Biochemist: The surface this antibody Fv covers on its target, an Achromobacter SMI1/KNR4 family protein, is mostly loops with a little helix, mixing acidic and hydrophobic side chains.

The target is: MATYDDLATQKGRGTPFDGLVKVAFDSDLNPFMLNPPKDYVDFLMEIGAGELGEAVYMIYNGLVEYVEIYGEEILGEDNVLLFGDDFQGYCTGFRCSDWKVVEVDPVSKEIEEISPTFQSFIRNKISAIS

The starting Fv is: VH: QVQLQQSGPELVRPGVSVKISCKGSGYTFADYDMHWVKQSHAESLEWIGVIIPGYLATNYNQKFKDKATMTVDISSSTAYLELARLTSEDSAIYYCARDDYRHFTILYWGQGTLVTVSS VL: DIVMTQTPKFLLVSAGDKVTITCKASQSVYKFLTWYQQKPGQSPKLLIYYADRRAAGVPDRFTGSGYGTDFTFTISTVQAEDLAVYFCQQNYGAPTTFGGGTKVEIK

Predicted structure:
Amino acid sequence: MATYDDLATQKGRGTPFDGLVKVAFDSDLNPFMLNPPKDYVDFLMEIGAGELGEAVYMIYNGLVEYVEIYGEEILGEDNVLLFGDDFQGYCTGFRCSDWKVVEVDPVSKEIEEISPTFQSFIRNKISAIS
Amino acid sequence: QVQLQQSGPELVRPGVSVKISCKGSGYTFADYDMHWVKQSHAESLEWIGVIIPGYLATNYNQKFKDKATMTVDISSSTAYLELARLTSEDSAIYYCARDDYRHFTILYWGQGTLVTVSS
Amino acid sequence: DIVMTQTPKFLLVSAGDKVTITCKASQSVYKFLTWYQQKPGQSPKLLIYYADRRAAGVPDRFTGSGYGTDFTFTISTVQAEDLAVYFCQQNYGAPTTFGGGTKVEIK
Repeated sequence: MATYDDLATQKGRGTPFDGLVKVAFDSDLNPFMLNPPKDYVDFLMEIGAGELGEAVYMIYNGLVEYVEIYGEEILGEDNVLLFGDDFQGYCTGFRCSDWKVVEVDPVSKEIEEISPTFQSFIRNKISAIS
Repeated sequence: QVQLQQSGPELVRPGVSVKISCKGSGYTFADYDMHWVKQSHAESLEWIGVIIPGYLATNYNQKFKDKATMTVDISSSTAYLELARLTSEDSAIYYCARDDYRHFTILYWGQGTLVTVSS
Repeated sequence: DIVMTQTPKFLLVSAGDKVTITCKASQSVYKFLTWYQQKPGQSPKLLIYYADRRAAGVPDRFTGSGYGTDFTFTISTVQAEDLAVYFCQQNYGAPTTFGGGTKVEIK
């Protein structure tokens, strides 16, 4: 049973995730070489990336380095890899030391843990739209 | 600051192979997908495929699967496109181009490499 | 393969004119539609991504719109430096495919 079977059977039936594009990996790939959480990888492969709802949340096509978004590196801190944003500048991603879901304040750059897992985070987002 | 520097023009005979290089700088080479695109005419862009250096994986446009081979050398931050058994139909400009996950598309393009197959 | 039909093939306009270019996809690509500009002798440059978002540094006169199969790219007041070929590209279905291009010339 796939991680998001319940969502996948609903996709295309007027859901906030109808317009997402699935990320495909070649069968010879190890999509876990960077060891991102399985529930995140499963979401990209089973449901997809793109705009969730109508300007509610954007799910990137993969993990984006902090410096690519903010133009500066995190010095002396855990690395953070970003997977999305709320269309208002608050990017969300993984703290790489423990893969917990964190949010970056666009002004202060304060990093706050907001969910223990991607699955909990994304299911709450989807539920709040529906 | 992101730059993709391609090897120079190639003038080659039919039936031989050519290997084009694309050196990426200003970013972590292994973390981003590299596309190859063929431009036969000013109005004709065709996607050849993508190589994912961190996973050493490829996805080819079926049209090019028997023509093109994409490889990378992560230690030199260089991607390669090899074109086999060249014909006049392979004469084109070939671009390497870096994907961007936030844009869902290609963000940075190399300068292009002209391949001319003499008849 | 998803076929992208781009029209018109050619526009001759005056500086200050509005330019409108359309792309039609043979099946829905949702919002996974990109617009590139290619000036003479240059490589393509990203202008618009995800149907309607401007890339960094792209002037406000360039806009995109659309969803599904029908997409529009507009230059509100064309300038001499906008002489280029413009391409759409869909990034929903594999293989990713391009429109046939629109050459914009300024008289």

Structural biologist: All structures and outcomes here are model predictions, untested by experiment. HC and LC mark the binder's heavy and light chains, each numbered sequentially; unmarked residues are the target's. Each step modifies the baseline, the best design so far.

Biochemist: Does HC I52G + HC R102Q + LC Y30H + LC F32L hurt or help binding?

Structural biologist: It is predicted to hurt badly, leaving no reliable bound structure. In the baseline, HC Arg102 lies against Tyr60 and Ile69, LC Tyr30 against Gly19, and LC Phe32 against Leu20, Val21 and Gly50. Shrinking them together may remove too much contact, but none can be singled out.

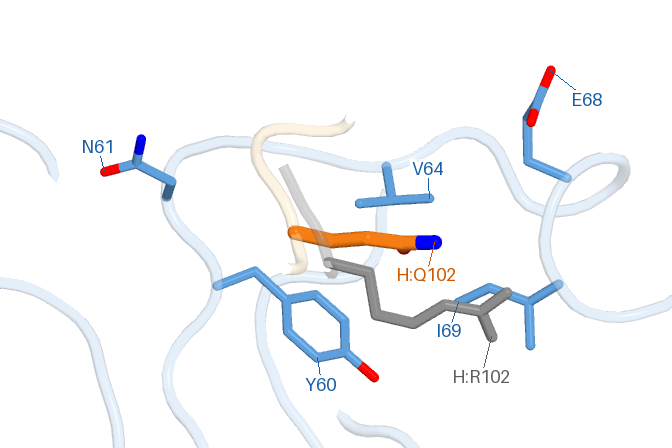
HC R102Q overlaid on the baseline pose near Tyr60 and Ile69, with the old side chain gray, the new one orange and target residues blue. These views use one predicted model apiece and draw its polar contacts as dashes; the description keeps to bonds found in a majority of the models.

Biochemist: Does HC D31N + HC Y101K improve recognition?

Structural biologist: Yes, predicted recognition improves, and this becomes the baseline. HC Asp31 puts a negative charge beside Glu65; asparagine removes it, and neighboring HC Tyr32 gains a hydrogen bond to that glutamate. HC Lys101 keeps the tyrosine's backbone hydrogen bond to Asn61 and its packing on Asn61 and Gly62. Both replacements plausibly suit an acidic surface.

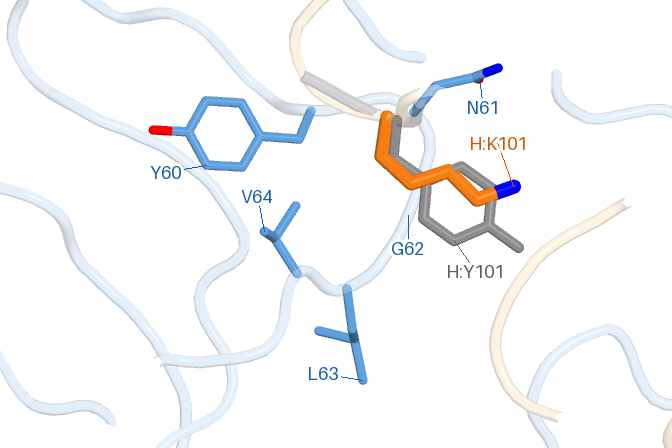
HC Y101K beside Asn61 and Gly62.

Biochemist: How do you rate HC A30T + HC D33E + LC F32L + LC R53Y?

Structural biologist: Most likely beneficial, and all four enter the baseline. LC Tyr53, in CDR-L2, keeps the arginine's contact with Phe87, adds packing on Met58 and hydrogen-bonds to Glu51. A ring with a hydroxyl suits that mixed patch, though the replacement is not isolated. LC Leu32 still meets Val21, HC Thr30 grazes Pro31, and HC Glu33 makes no lasting contact.

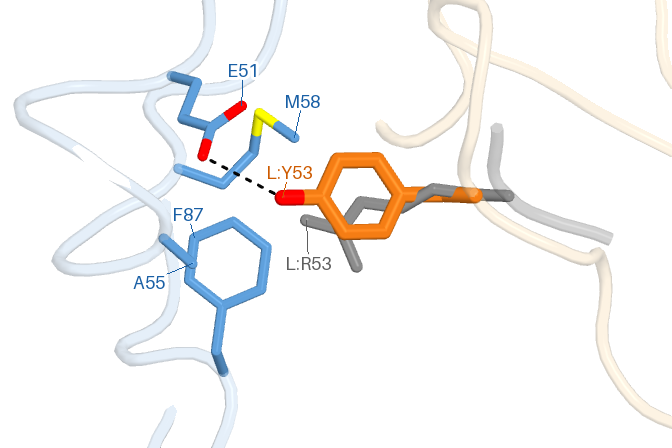
LC R53Y among Glu51, Met58 and Phe87.

Biochemist: If I introduce HC Y32N + HC F104L + HC Y108G + LC Y92D, what happens to binding?

Structural biologist: Predicted binding falls sharply, so the baseline stays. HC Phe104, in CDR-H3, spans Ala49, Gly50, Met58, Tyr60 and Asn61; leucine reaches only Asn61. Hydrogen bonds from HC Tyr32 to Glu65 and HC Tyr108 to Glu68 vanish, and LC Asp92 hardly reaches Val21, where the tyrosine packs.

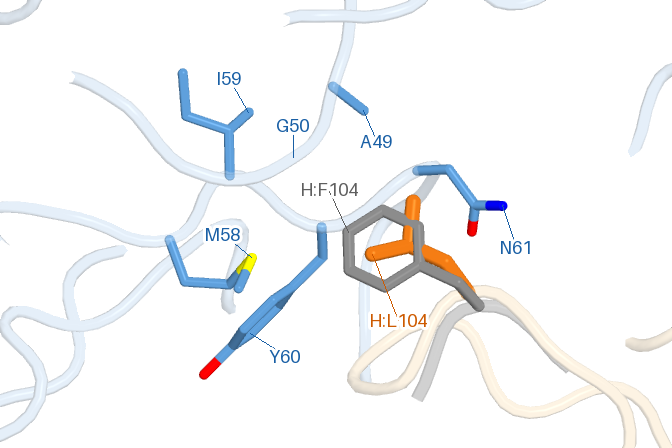
HC F104L near Met58, Tyr60 and Asn61.

Biochemist: Tell me if HC N31D + HC K101Y + HC R102D + LC Y53R compromises binding.

Structural biologist: Yes, severely in the prediction, with no dependable pose. Three accepted replacements are reversed, including the one giving HC Asn31, which in this baseline hydrogen-bonds to Glu65 and touches Phe32. Aspartate also displaces HC Arg102 from its place by Tyr60 and Ile69. The more negative heavy chain may be repelled.

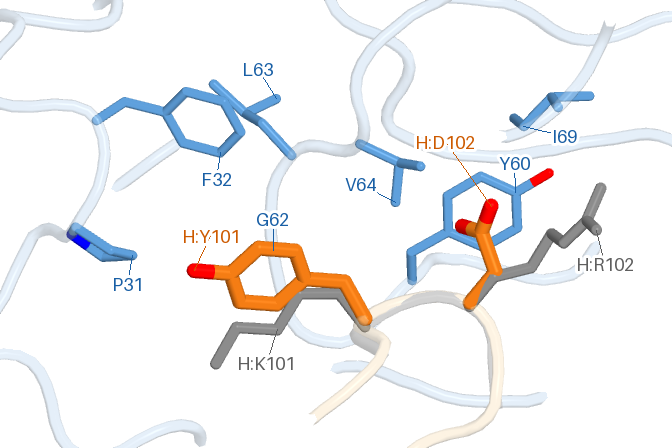
HC K101Y + HC R102D overlaid on the baseline pose near Tyr60, Gly62 and Ile69.

Biochemist: Is LC L32Y + LC Y92N a help or a hindrance?

Structural biologist: A large hindrance, according to the model. LC Tyr32 keeps the Val21 contact and adds a hydrogen bond to the Ala49 backbone, while LC Asn92 largely loses Val21. Losing that hydrophobic cover may outweigh the new bond, though the bulkier LC Tyr32 could also be responsible.

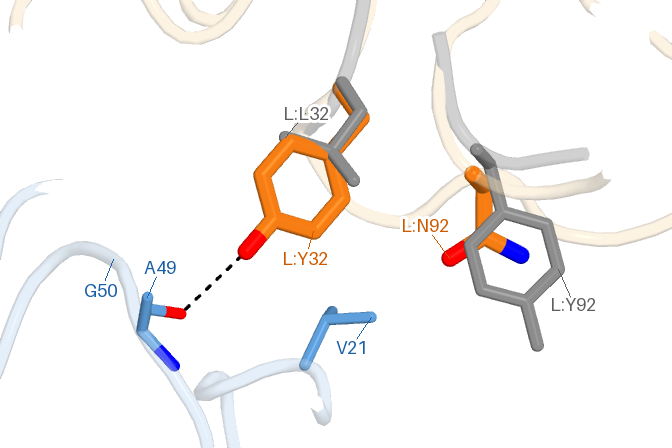
LC L32Y + LC Y92N around Val21 and Ala49.

Biochemist: Is the target better recognized with HC A57K + LC A94Y?

Structural biologist: No, predicted recognition is essentially unaffected, and neither is kept. HC Ala57, in CDR-H2, just brushes Asp28 and Leu29; lysine packs on Asp28 without apparent benefit. LC position 94 has no persistent contact either way.

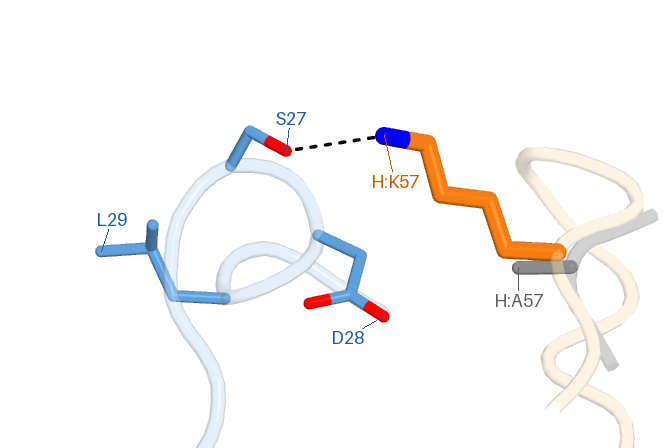
HC A57K beside Asp28 and Leu29.

Biochemist: What is your rating of HC G54A + HC A57K?

Structural biologist: Neutral, most likely, so the baseline stands. HC Ala54 packs on Pro31, where glycine only skims Met33, and HC Lys57 now forms a salt bridge with Asp26. These added contacts do not explain the unchanged result.

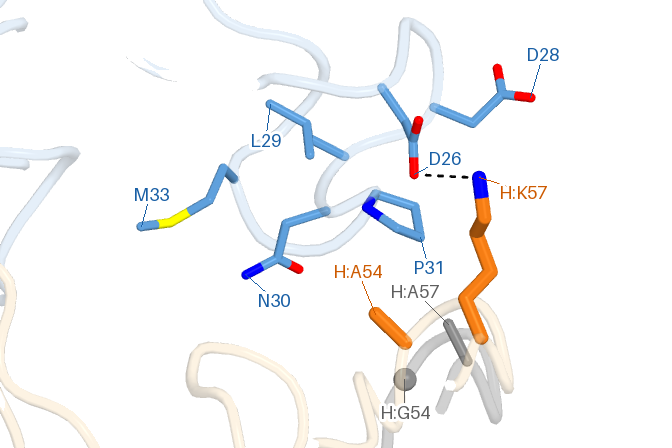
HC G54A + HC A57K near Asp26, Pro31 and Met33.

Biochemist: Suppose I introduce HC D100N + LC T96Y. How does binding respond?

Structural biologist: Predicted binding stays about level, and the baseline with it. HC Asn100 turns a like-charge encounter with Glu68 into a hydrogen bond, while LC position 96 stays out of steady contact. Perhaps HC Arg98, salt-bridged to Glu68, already offsets the repulsion.

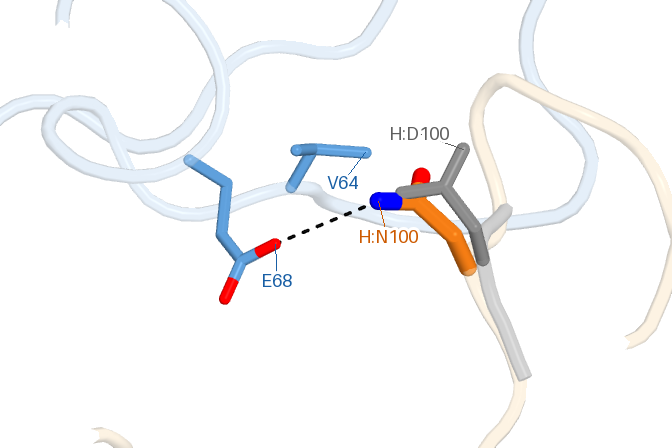
HC D100N near Val64 and Glu68.

Biochemist: Does HC T28N + HC N31T + LC Y30E + LC K31D compromise binding?

Structural biologist: Yes, heavily; the model cannot place the binder with confidence. In the baseline, HC Thr28 and HC Asn31 hydrogen-bond to Glu65, LC Tyr30 rests on Val21, and LC Lys31 pairs with Glu51. Acids facing a valine and a glutamate are plausible culprits.

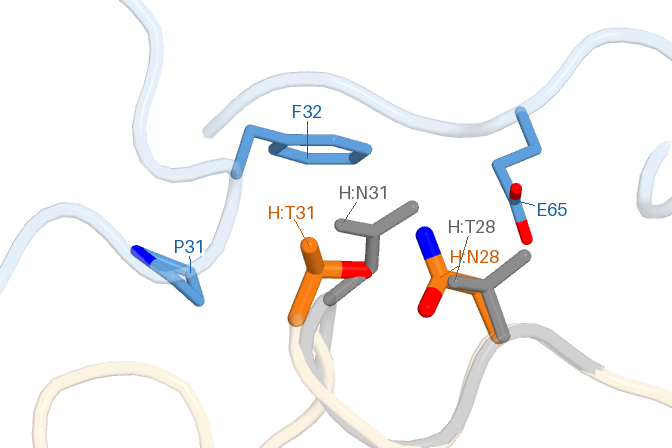
HC T28N + HC N31T overlaid on the baseline pose near Phe32 and Glu65.

Biochemist: Say whether HC T30N + HC G54H + HC R98G + LC L32S hurts or helps.

Structural biologist: It hurts greatly in the prediction, and the binder shifts. Glycine forfeits the HC Arg98 salt bridge to Glu68, LC Ser32 scarcely meets Val21, and HC Asn30 loses a faint Pro31 contact. HC His54 reaches Leu34, but HC Tyr32 leaves Glu65.

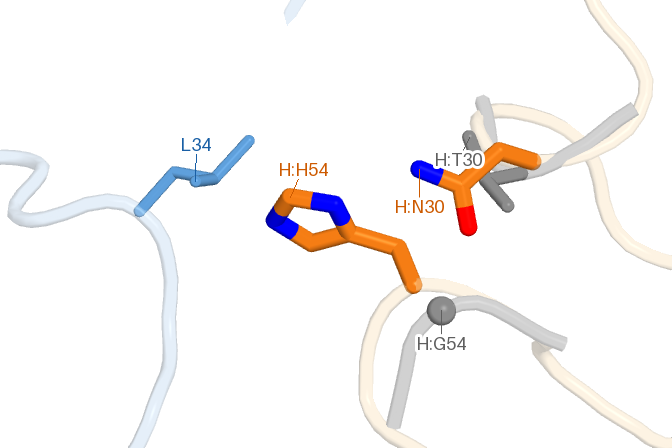
HC T30N + HC G54H with Leu34, the old binder overlaid on the new pose.

Biochemist: Does HC N31D + HC A57I + HC K101Y + LC Y53R confer better recognition?

Structural biologist: No, predicted recognition worsens. HC Asp31 again confronts Glu65, HC Tyr32 loses its hydrogen bond there, and LC Arg53 keeps only Phe87. HC Tyr101 matches the lysine's contacts, and HC Ile57 makes no steady ones. The same reversions fare much worse alongside HC R102D, which suggests that acid is costly.

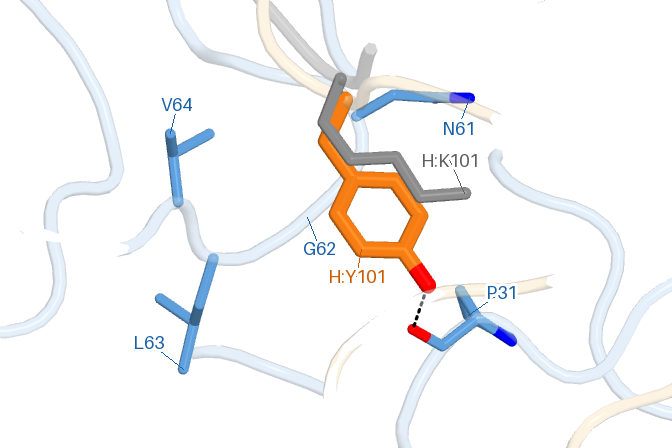
HC K101Y beside Asn61 and Gly62.

Biochemist: Rate HC Y32A + HC A57K as a modification.

Structural biologist: Probably neutral, and not adopted. Alanine gives up the packing and hydrogen bond of HC Tyr32 with Glu65 and merely brushes Pro31; HC Lys57 grazes Asp28. The tyrosine appears dispensable, perhaps because other CDR-H1 residues also engage Glu65.

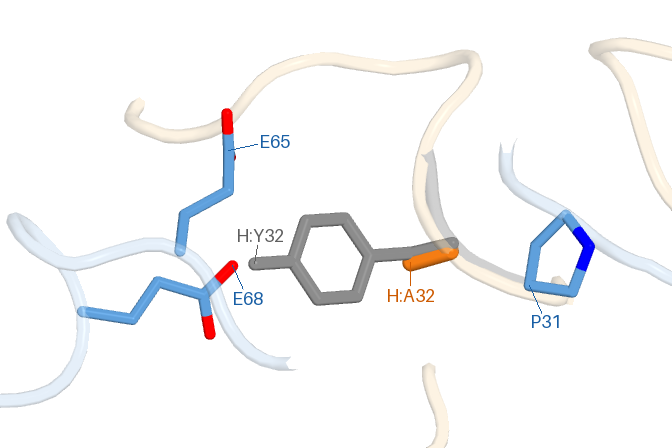
HC Y32A near Pro31, Glu65 and Glu68.

Biochemist: What happens to binding with HC T28A + LC Y92F?

Structural biologist: It is expected to stay put, leaving the baseline unchanged. HC Ala28 loses the threonine's hydrogen bond to Glu65, apparently cheaply. LC Phe92 still packs on Val21, suggesting that the ring matters more than the hydroxyl.

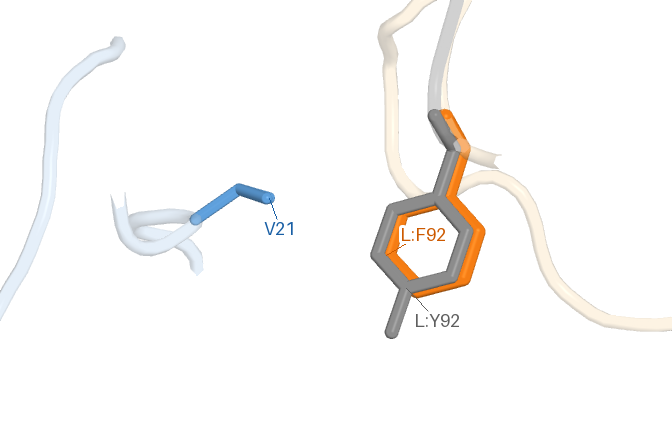
LC Y92F against Val21.

Biochemist: Tell me whether binding suffers with HC Y55T + HC F104G.

Structural biologist: Yes, the predicted loss is large. HC Tyr55 lies along Asp28, Leu29, Asn30 and Met33, hydrogen-bonding to the backbone of Ser27 and Asn30; threonine barely reaches that loop. HC Gly104 abandons nearly all the phenylalanine's packing. A new salt bridge from HC Arg102 to Asp85 does not compensate.

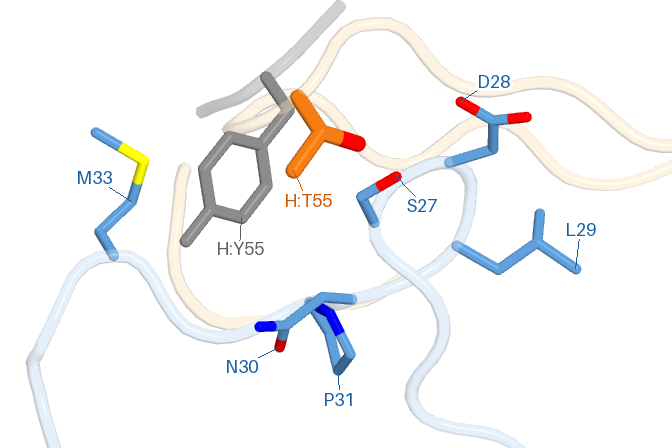
HC Y55T along the loop containing Ser27, Asp28, Asn30 and Met33.

Biochemist: Does HC Y32R + HC D100Y + HC F104Y + LC Y92N help or hurt?

Structural biologist: It is predicted to hurt badly, with no trustworthy pose. Larger residues enter at HC position 100 beside Glu68 and HC position 104 beside Met58, arginine replaces the ring at Glu65, and another ring over Val21 is removed. Crowding or lost packing could be responsible.

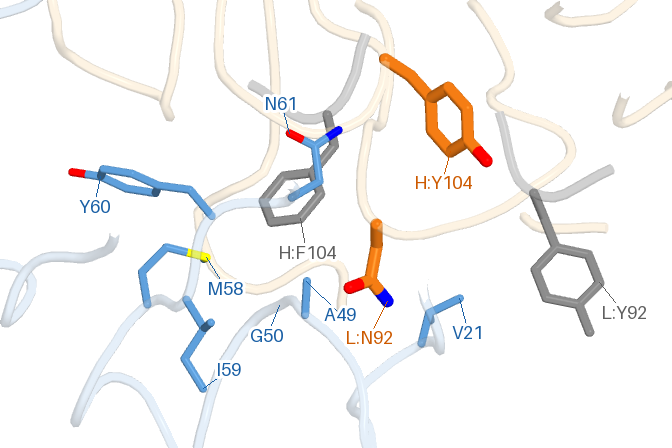
HC F104Y + LC Y92N overlaid on the baseline pose near Val21, Met58 and Tyr60.

Biochemist: Which design is best overall?

Structural biologist: The baseline from the third step, carrying HC A30T + HC D31N + HC D33E + HC Y101K + LC F32L + LC R53Y. It is predicted to bind far better than the start, with a confidently modelled interface.

Its sequence is: VH: QVQLQQSGPELVRPGVSVKISCKGSGYTFTNYEMHWVKQSHAESLEWIGVIIPGYLATNYNQKFKDKATMTVDISSSTAYLELARLTSEDSAIYYCARDDKRHFTILYWGQGTLVTVSS VL: DIVMTQTPKFLLVSAGDKVTITCKASQSVYKLLTWYQQKPGQSPKLLIYYADYRAAGVPDRFTGSGYGTDFTFTISTVQAEDLAVYFCQQNYGAPTTFGGGTKVEIK

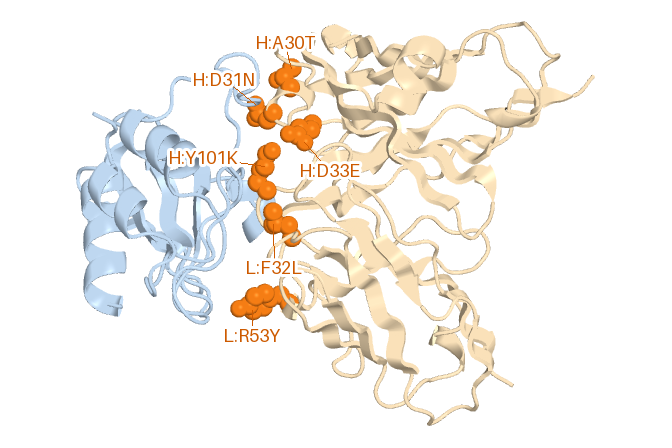
The final complex, with the target pale blue, the binder pale orange and side chains differing from the start as orange spheres.

Biochemist: So what does this target want from a binder?

Structural biologist: The predictions favor aromatic packing on its loops: HC Phe104 against Met58 and Tyr60, HC Tyr55 along the Asp28 loop, LC Tyr53 between Glu51 and Phe87, and tyrosine or phenylalanine at LC position 92 over Val21, joined by LC Tyr30 and LC Leu32.

They also favor neutral or positive partners for its glutamates, namely HC Asn31 at Glu65, HC Arg98 at Glu68 and LC Lys31 at Glu51, along with the long basic side chains of HC Lys101 and HC Arg102. HC positions 28, 32, 57 and 100 look more tolerant.

Since replacements come in groups, each assignment is an inference. The modelled results argue against shrinking the rings at HC positions 55 and 104, putting small polar residues over Val21, and placing acids at HC positions 31 and 102 or LC positions 30 and 31.